Nanobody design against an S-layer homology domain-containing protein

The surface that the nanobody covers on its target, an S-layer homology domain-containing protein from Solibacillus sp., is a largely nonpolar stretch of helices bordered by loops. All structures and binding effects described here are computed, and none is measured.

Target sequence: MQRANVIHGSDGYFNPEGTLTRGQFAKILSLTMGIEAKGSATFQDVKSDYWAAGYISALADCNIVGGDRGNYKPNAPVTRAQFVAMLKRALHQ

Starting nanobody: QVQLVESGGGLVQAGGSLRLSCAASESTFTIYLVGWFRQAPGPEREFVATIFWSDGRTYYRNSVKGRFTISRDNAKNTVYLQMNNMKPEDTAVYYCAAIVMLPSDPDLPRMYWGQGTQVTVSS

This is the structural model for those sequences.
């Protein structure tokens, strides 16, 4: 099995440097918690065809994730503080 | 660098069992969580199970609840996926992934993937 054939940049699972982005973590949380990727919340920097858009919107509808001044920053690395906060909210649903 | 190595894949008849292992490298890092994902033909990996390192809490996709069990051995930095009552739809390449904190950069969680191990369930 070739690594490149399994992981595409658009699916968000693989990062050669090990960086975990806010979009990737949103997908992981949504899948882990069984939250369907059909949300209505929107962010200025998350287009509807962005690969993680459905996961981000669903978590935002559940108040698990949020943005700043209308931006989510899906490609930014998730910080430890953001990671712990998102995880805590998800686990207390 | 963190390296994850899966093992235990193979061919099993429907109704049978397999146990997968995911061993993390000997580096000094803190594990936040480990998850199992799988990929059948298609572009996406689907979530299978997760274990959180702090309290051992586990989560499963609905289709594997009651059949699969994720567990850990903290002393060996190893996570297991016990797969019982396997079905043809469980056929996939299984990947482990870990989110960790590296001592060198404690403010940025990192995520690493294993190479994958093939599981084939014959009907």
């Amino acid at each position: 099995m070739q690594r490149a054939n399994v992981i595409h940049g658009s699916d968000g699972y693989f990062n050669p440097e090990g960086t975990l982005t806010r979009g990737q973590f949103a997908k992981i949380l949504s899948l882990t918690m069984g939250i369907e990727a059909k949300g209505s919340a929107t962010f200025q920097d998350v287009k509807s065809d962005y690969w993680a858009a459905g996961y981000i919107s669903a978590l935002a509808d559940c108040n698990i994730v949020g943005g700043d001044r209308g931006n989510y920053k899906p490609n930014a690395p998730v910080t430890r503080a953001q990671f712990v906060a998102m995880l805590k909210r998800a686990l207390h649903q | 660098q963190v390296q994850l190595v899966e093992s235990g894949g193979g061919l099993v008849q429907a109704g049978g069992s397999l146990r997968l292992s995911c061993a993390a490298s000997e580096s000094t890092f803190t594990i936040y969580l480990v998850g199992w994902f799988r990929q059948a033909p298609g572009p996406e990996r689907e979530f299978v199970a997760t274990i959180f390192w702090s309290d051992g809490r586990t989560y499963y996709r609905n289709s594997v609840k009651g059949r699969f069990t994720i567990s850990r051995d903290n002393a060996k930095n190893t996570v297991y996926l016990q797969m019982n009552n396997m079905k043809p739809e469980d056929t996939a390449v299984y990947y482990c992934a870990a989110i960790v904190m590296l001592p060198s950069d404690p403010d940025l969680p990192r995520m690493y993937w294993g190479q994958g191990t093939q599981v084939t369930v014959s009907s």

Residues are numbered sequentially along each chain, not by an antibody scheme. Every edit is in the nanobody, and each variant is built on and compared with the running best, initially the starting design.

The first variant combines F52R and P109L. F52 in CDR2 rests on the target's L87 and L91, and P109 in CDR3 lies against target V78, T79, R80 and F83. The predicted effect is strongly negative. No reliable binding pose emerges. A charge beside leucines and the loss of proline's rigidity are both plausible causes.

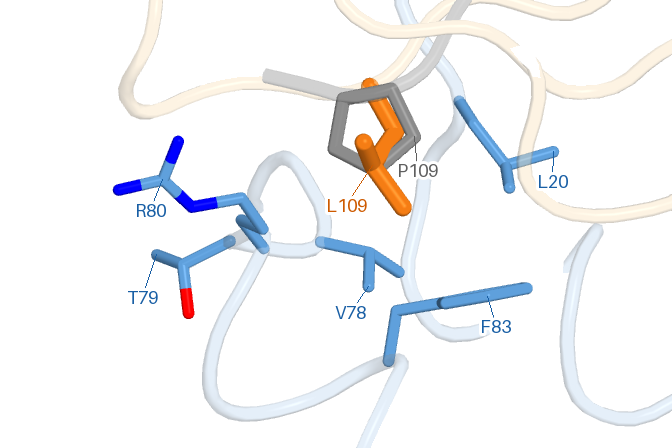
P109L beside target L20, V78, T79, R80 and F83, with the old side chain gray, the new one orange and target residues blue. The close-ups each come from a single predicted structure, whose polar contacts are dashed; the text counts only contacts that most of the models share.

R57S and L108G shorten R57 in CDR2, which leans on target L91, and L108 in CDR3, which grazes target P77, V78 and T79. This variant is predicted to bind more weakly. S57 keeps no steady contact, the pose shifts, and D107 loses its backbone hydrogen bond to target R80. Glycine may leave the loop too flexible.

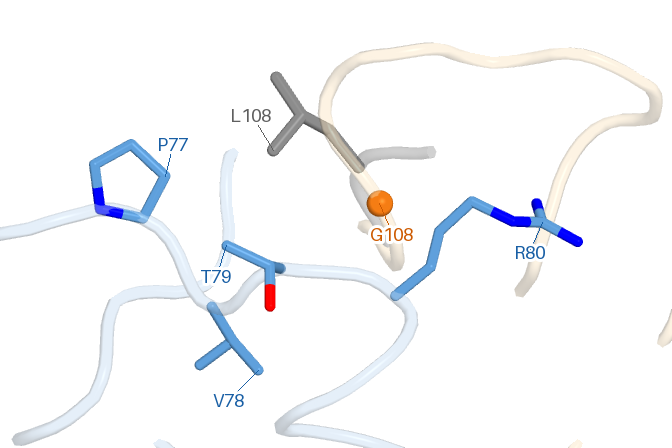
L108G near target P77, V78, T79 and R80.

L33I, D107W and Y112S come together. L33 in CDR1 brushes target F83. In CDR3, D107 bonds backbone to backbone with target R80, and Y112 skims target E17. The combination is expected to reduce affinity. I33 reaches target I28, W107 keeps the backbone bond and S112 hydrogen-bonds to E17. However, the pose moves and framework E44 loses its salt bridge to target K27, which may offset those gains.

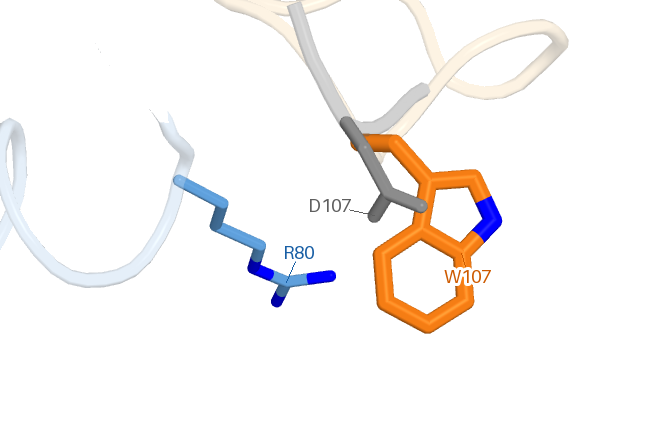
D107W beside target R80.

R57Y puts an aromatic ring in place of the arginine lying on target L91. The edit is predicted to destabilize the complex severely. The nanobody finds no dependable pose, so contacts offer no explanation, though a rigid ring may fit poorly where a flexible chain lay.

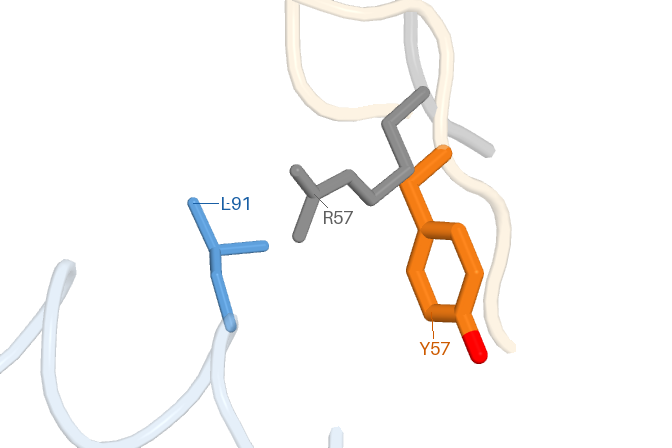
R57Y beside target L91.

Another variant carries Y32F, F52M and Y112K. Y32 in CDR1 hydrogen-bonds to target R80 and contacts F83, F52 covers target L87 and L91, and Y112 lies near target E17. The predicted effect is negative. F32 lacks the hydroxyl for the R80 bond, M52 holds only L87, and K112 grazes target P16. Framework W113 also loses its hydrogen bond to target Y13, so the cost may be shared.

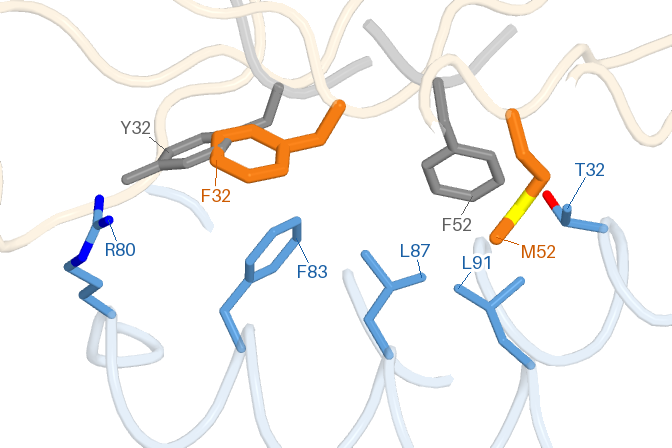
F52M and Y32F among target T32, R80, F83, L87 and L91.

L33F, Y59H and P106I alter the light contact of L33 with target F83, the packing of CDR2's Y59 on target T32, M33 and L91, and the glancing contact of CDR3's P106 with target R80. Much weaker binding is predicted. H59 bonds to the T32 backbone but leaves L91, while F33 meets target I28. The nanobody's T50 loses its hydrogen bond to target T32, perhaps through crowding by the new ring at 33.

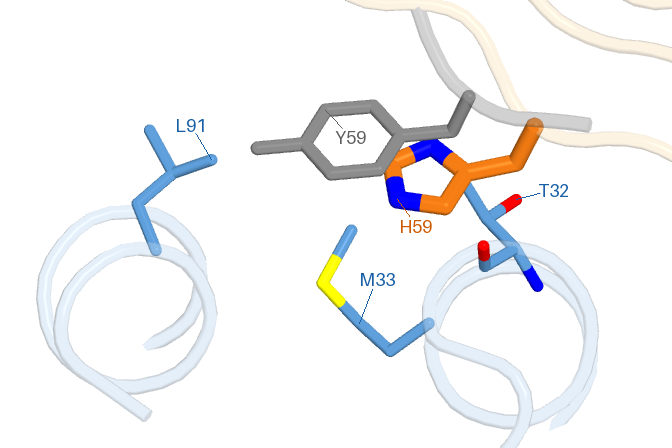
Y59H beside target T32, M33 and L91.

L33W alone enlarges the leucine at the edge of target F83. It is expected to reduce affinity. W33 contacts target I28, but the hydrogen bonds from T50 to target T32 and from W113 to target Y13 disappear. The large ring probably disturbs the surrounding fit.

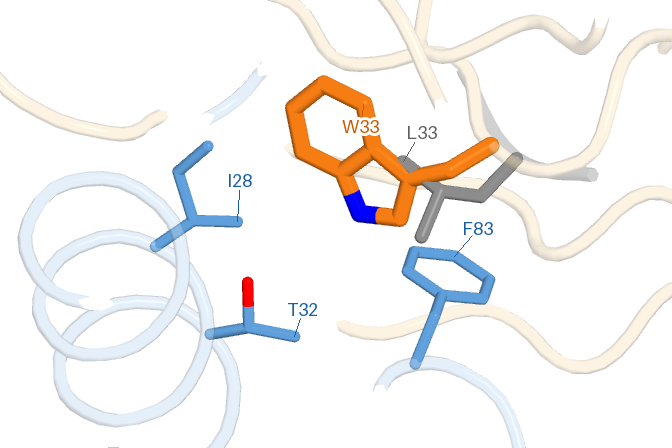
L33W among target I28, T32 and F83.

F52L and D107Y replace the ring on target L87 and L91 and the aspartate whose backbone bonds to target R80. The pair is predicted to destabilize the complex. L52 only brushes the leucines here, Y107 retains the backbone bond, and the E44 salt bridge to target K27 goes. Removing an acid near R80 may contribute.

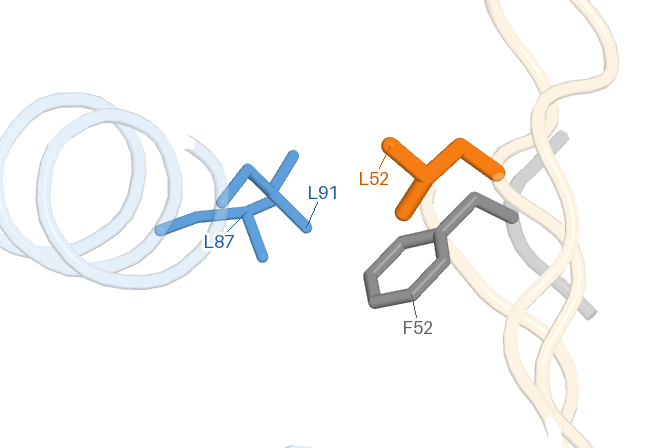
F52L beside target L87 and L91.

Y59F, P106L and D107L change the tyrosine on target T32, M33 and L91 and the CDR3 residues next to target R80. The predicted effect is negative. The edited positions keep their contacts, but P109 leaves R80, and framework E44 and R45 let go of target K27 and Y13. An altered CDR3 shape is one possible reason.

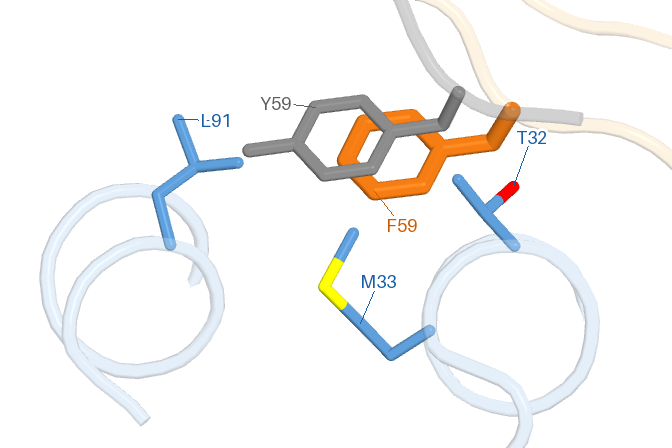
Y59F beside target T32, M33 and L91.

L33I returns, paired with R110K. L33 grazes target F83, while R110 in CDR3 hydrogen-bonds to the backbone of target E17 and rests on G18. Predicted affinity is essentially unchanged, and the running best stays. I33 sits more firmly on F83, and K110 keeps G18 without the E17 bond. That bond may matter little, or the edits may cancel.

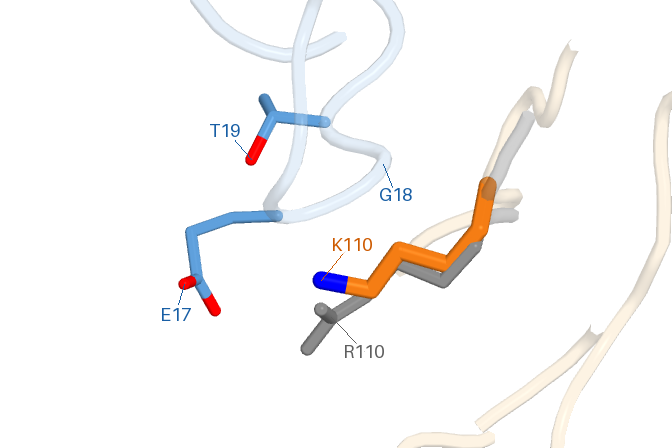
R110K near target E17, G18 and T19.

I99V trims a CDR3 side chain that nestles among target L20, F25 and F83. The variant is predicted to bind more weakly. V99 falls short of F25, and the R45 contact and W113 hydrogen bond with target Y13 are lost. Valine likely underfills this hydrophobic pocket.

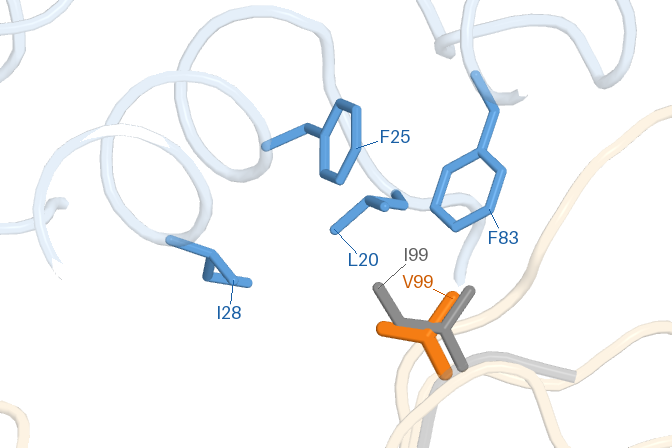
I99V among target L20, F25, I28 and F83.

L108R and M111L both lie in CDR3. L108 skims target P77, V78 and T79, and M111 contacts target L20 and I28 while bonding backbone to backbone with G18. The pair is expected to enhance affinity and becomes the running best. R108 settles against P77, and L111 preserves the methionine's contacts. Arginine may suit the loop's edge, or the less flexible leucine may fill the same space more favorably.

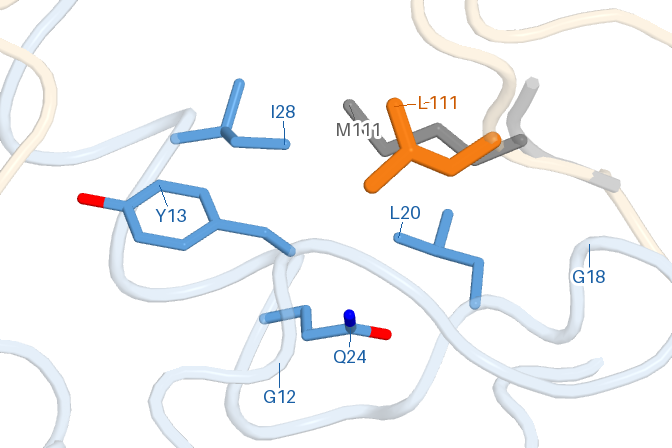
M111L among target G12, Y13, G18, L20, Q24 and I28.

F52Y, Y59H and D107E follow. F52 now touches target T32, L87 and L91, Y59 covers target T32, M33 and L91, and D107 has both a backbone bond and a salt bridge to target R80. The predicted effect is negative. Y52 trades T32 for M33, H59 leaves L91, and E107 keeps the backbone bond without the salt bridge. T50 also loses its bond to target T32. These lost polar links may explain the decline.

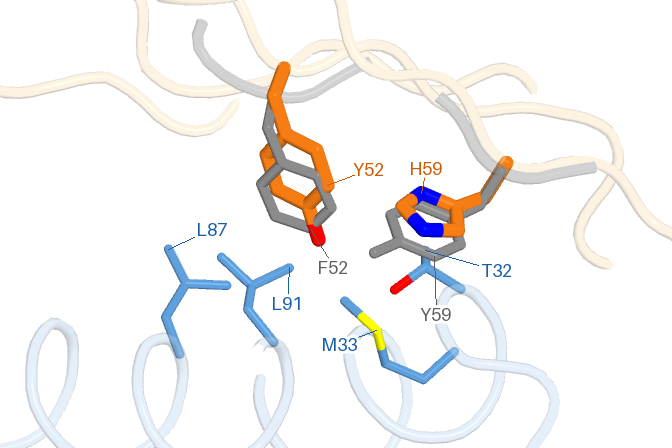
F52Y and Y59H beside target T32, M33, L87 and L91.

P109V alone replaces the proline lying on target V78, T79, R80 and F83. It is expected to reduce affinity sharply. The pose shifts, carrying V109 to target Q24, K27 and I28, and I99 loses target F25. Proline's ring probably holds CDR3 in the shape this site needs.

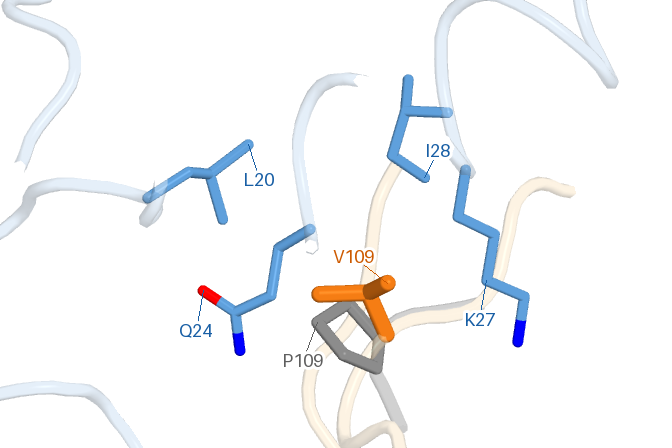
P109V near target L20, Q24, K27 and I28, with the old binder overlaid on the variant's pose.

I99F enlarges the residue among target L20, F25 and F83. Weaker binding is predicted. F99 keeps those partners and E44 gains hydrogen bonds to target Y13 and Y55, but framework F47 leaves target L31 and T50 leaves target T32. Together with I99V, this suggests a pocket sized for isoleucine.

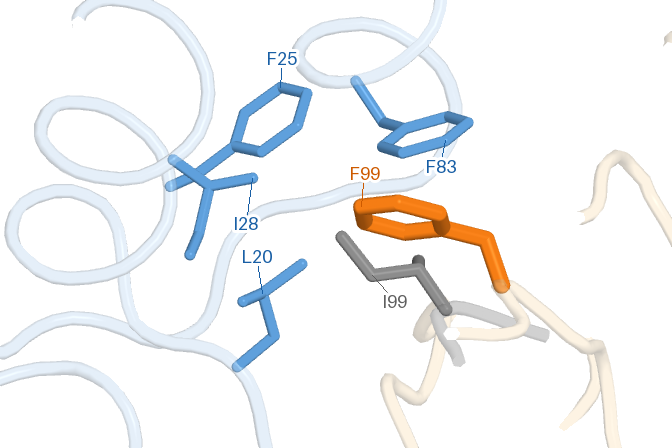
I99F among target L20, F25, I28 and F83.

R110Y exchanges the arginine that bonds to the backbone of target E17 and rests on G18. The edit is predicted to stabilize the complex, and it joins the running best. Y110 lies across target G18 and T19, and P109 gains packing and a backbone hydrogen bond with target L20. The flat ring seems to seat CDR3 against this loop, outweighing the loss of the E17 bond and of E44's salt bridge to target K27.

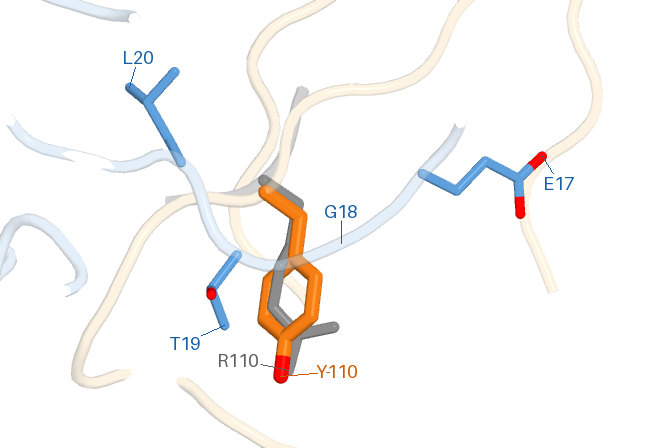
R110Y along target E17, G18, T19 and L20.

R108K and P109S change neighbors. R108 now touches target T19, and P109 contacts target L20, V78 and F83 and bonds to the L20 backbone. The predicted effect is strongly negative. K108 touches T19 and P77, while S109 adds a backbone bond to V78 but gives up packing on V78 and F83. In light of P109V, losing proline is the likelier cause.

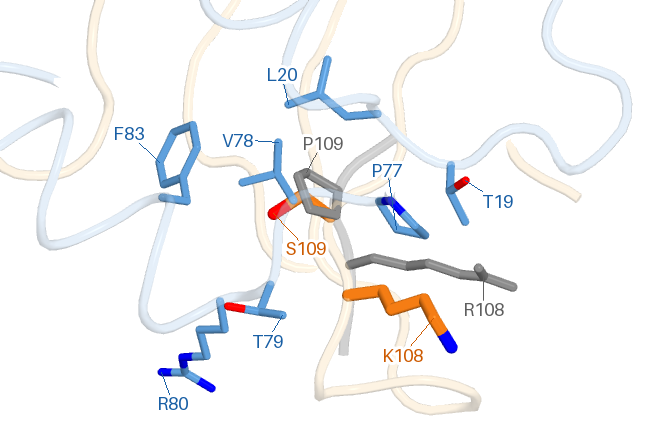
P109S and R108K among target T19, L20, P77, V78, T79, R80 and F83.

Y32L, F52L and M101I span all three CDRs. Y32 rests on target F83, F52 on target T32, M33 and L87, and M101 has no lasting target contact. This variant is predicted to bind more tightly and becomes the running best. L32 keeps F83, L52 covers L87 and L91, I101 meets target R80, and P109 regains target T79 and R80. Aliphatic side chains may fit these helices well, but no single edit can be credited, and F52L also appeared in a variant predicted to be weaker.

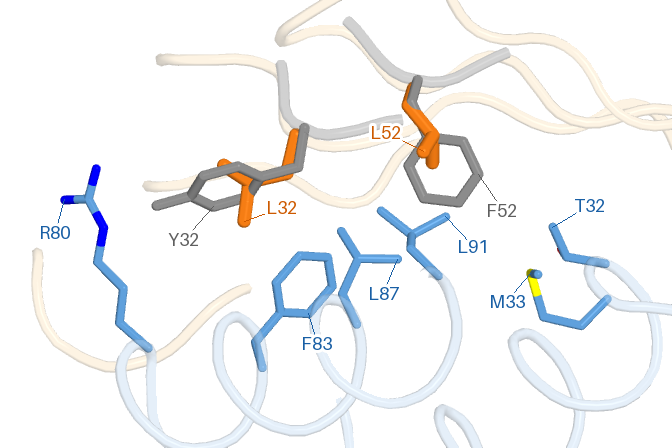
F52L and Y32L among target T32, M33, R80, F83, L87 and L91.

L33Y and P109Y each introduce a tyrosine. L33 now contacts target I28, and P109 lies on target L20, T79, R80 and F83. The pair is predicted to destabilize the complex greatly. Y33 hydrogen-bonds to target T32 while T50 loses its own bond there. Y109 keeps most of the proline's partners, but L52 leaves target L87 and I101 leaves R80. Both rings may be too bulky.

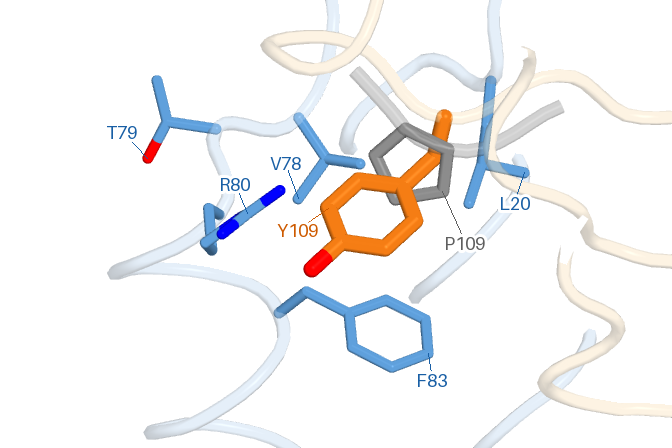
P109Y among target L20, V78, T79, R80 and F83.

The best design overall carries Y32L, F52L, M101I, L108R, R110Y and M111L. It is predicted to bind far more tightly than the start, with a confidently modelled interface.

Final nanobody: QVQLVESGGGLVQAGGSLRLSCAASESTFTILLVGWFRQAPGPEREFVATILWSDGRTYYRNSVKGRFTISRDNAKNTVYLQMNNMKPEDTAVYYCAAIVILPSDPDRPYLYWGQGTQVTVSS

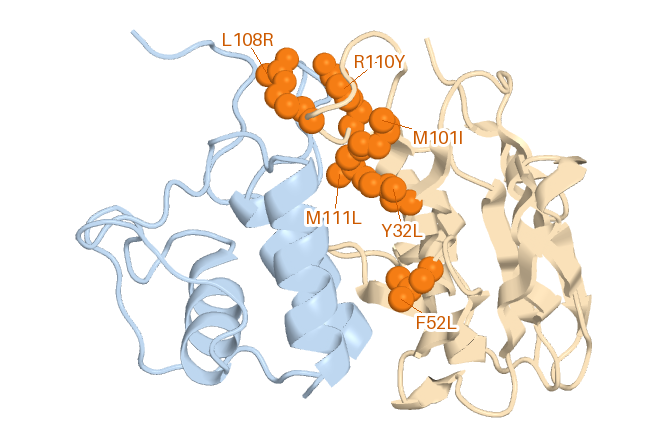
The final complex, with the target pale blue, the nanobody pale orange and side chains that differ from the start as orange spheres.

The predictions favor a binder whose CDR3 carries the interface. They favor isoleucine at 99 among target L20, F25 and F83, proline at 109, and tyrosine at 110 over target G18 and T19, with backbone bonds from 107, 109 and 111 to target R80, L20 and G18. Arginine at 108 and medium aliphatic side chains at 32, 52, 101 and 111 are favored as parts of combined edits. Around this core, the nanobody's F47, T50, R57 and Y59 hold the helical patch of target L31, T32, M33 and L91, while F37, R45 and W113 surround target Y13. The predictions disfavor replacing P109, resizing I99 and placing aromatic rings at 33 or 57, and every variant that replaces D107 or Y59 is predicted to bind more weakly, though always alongside other edits.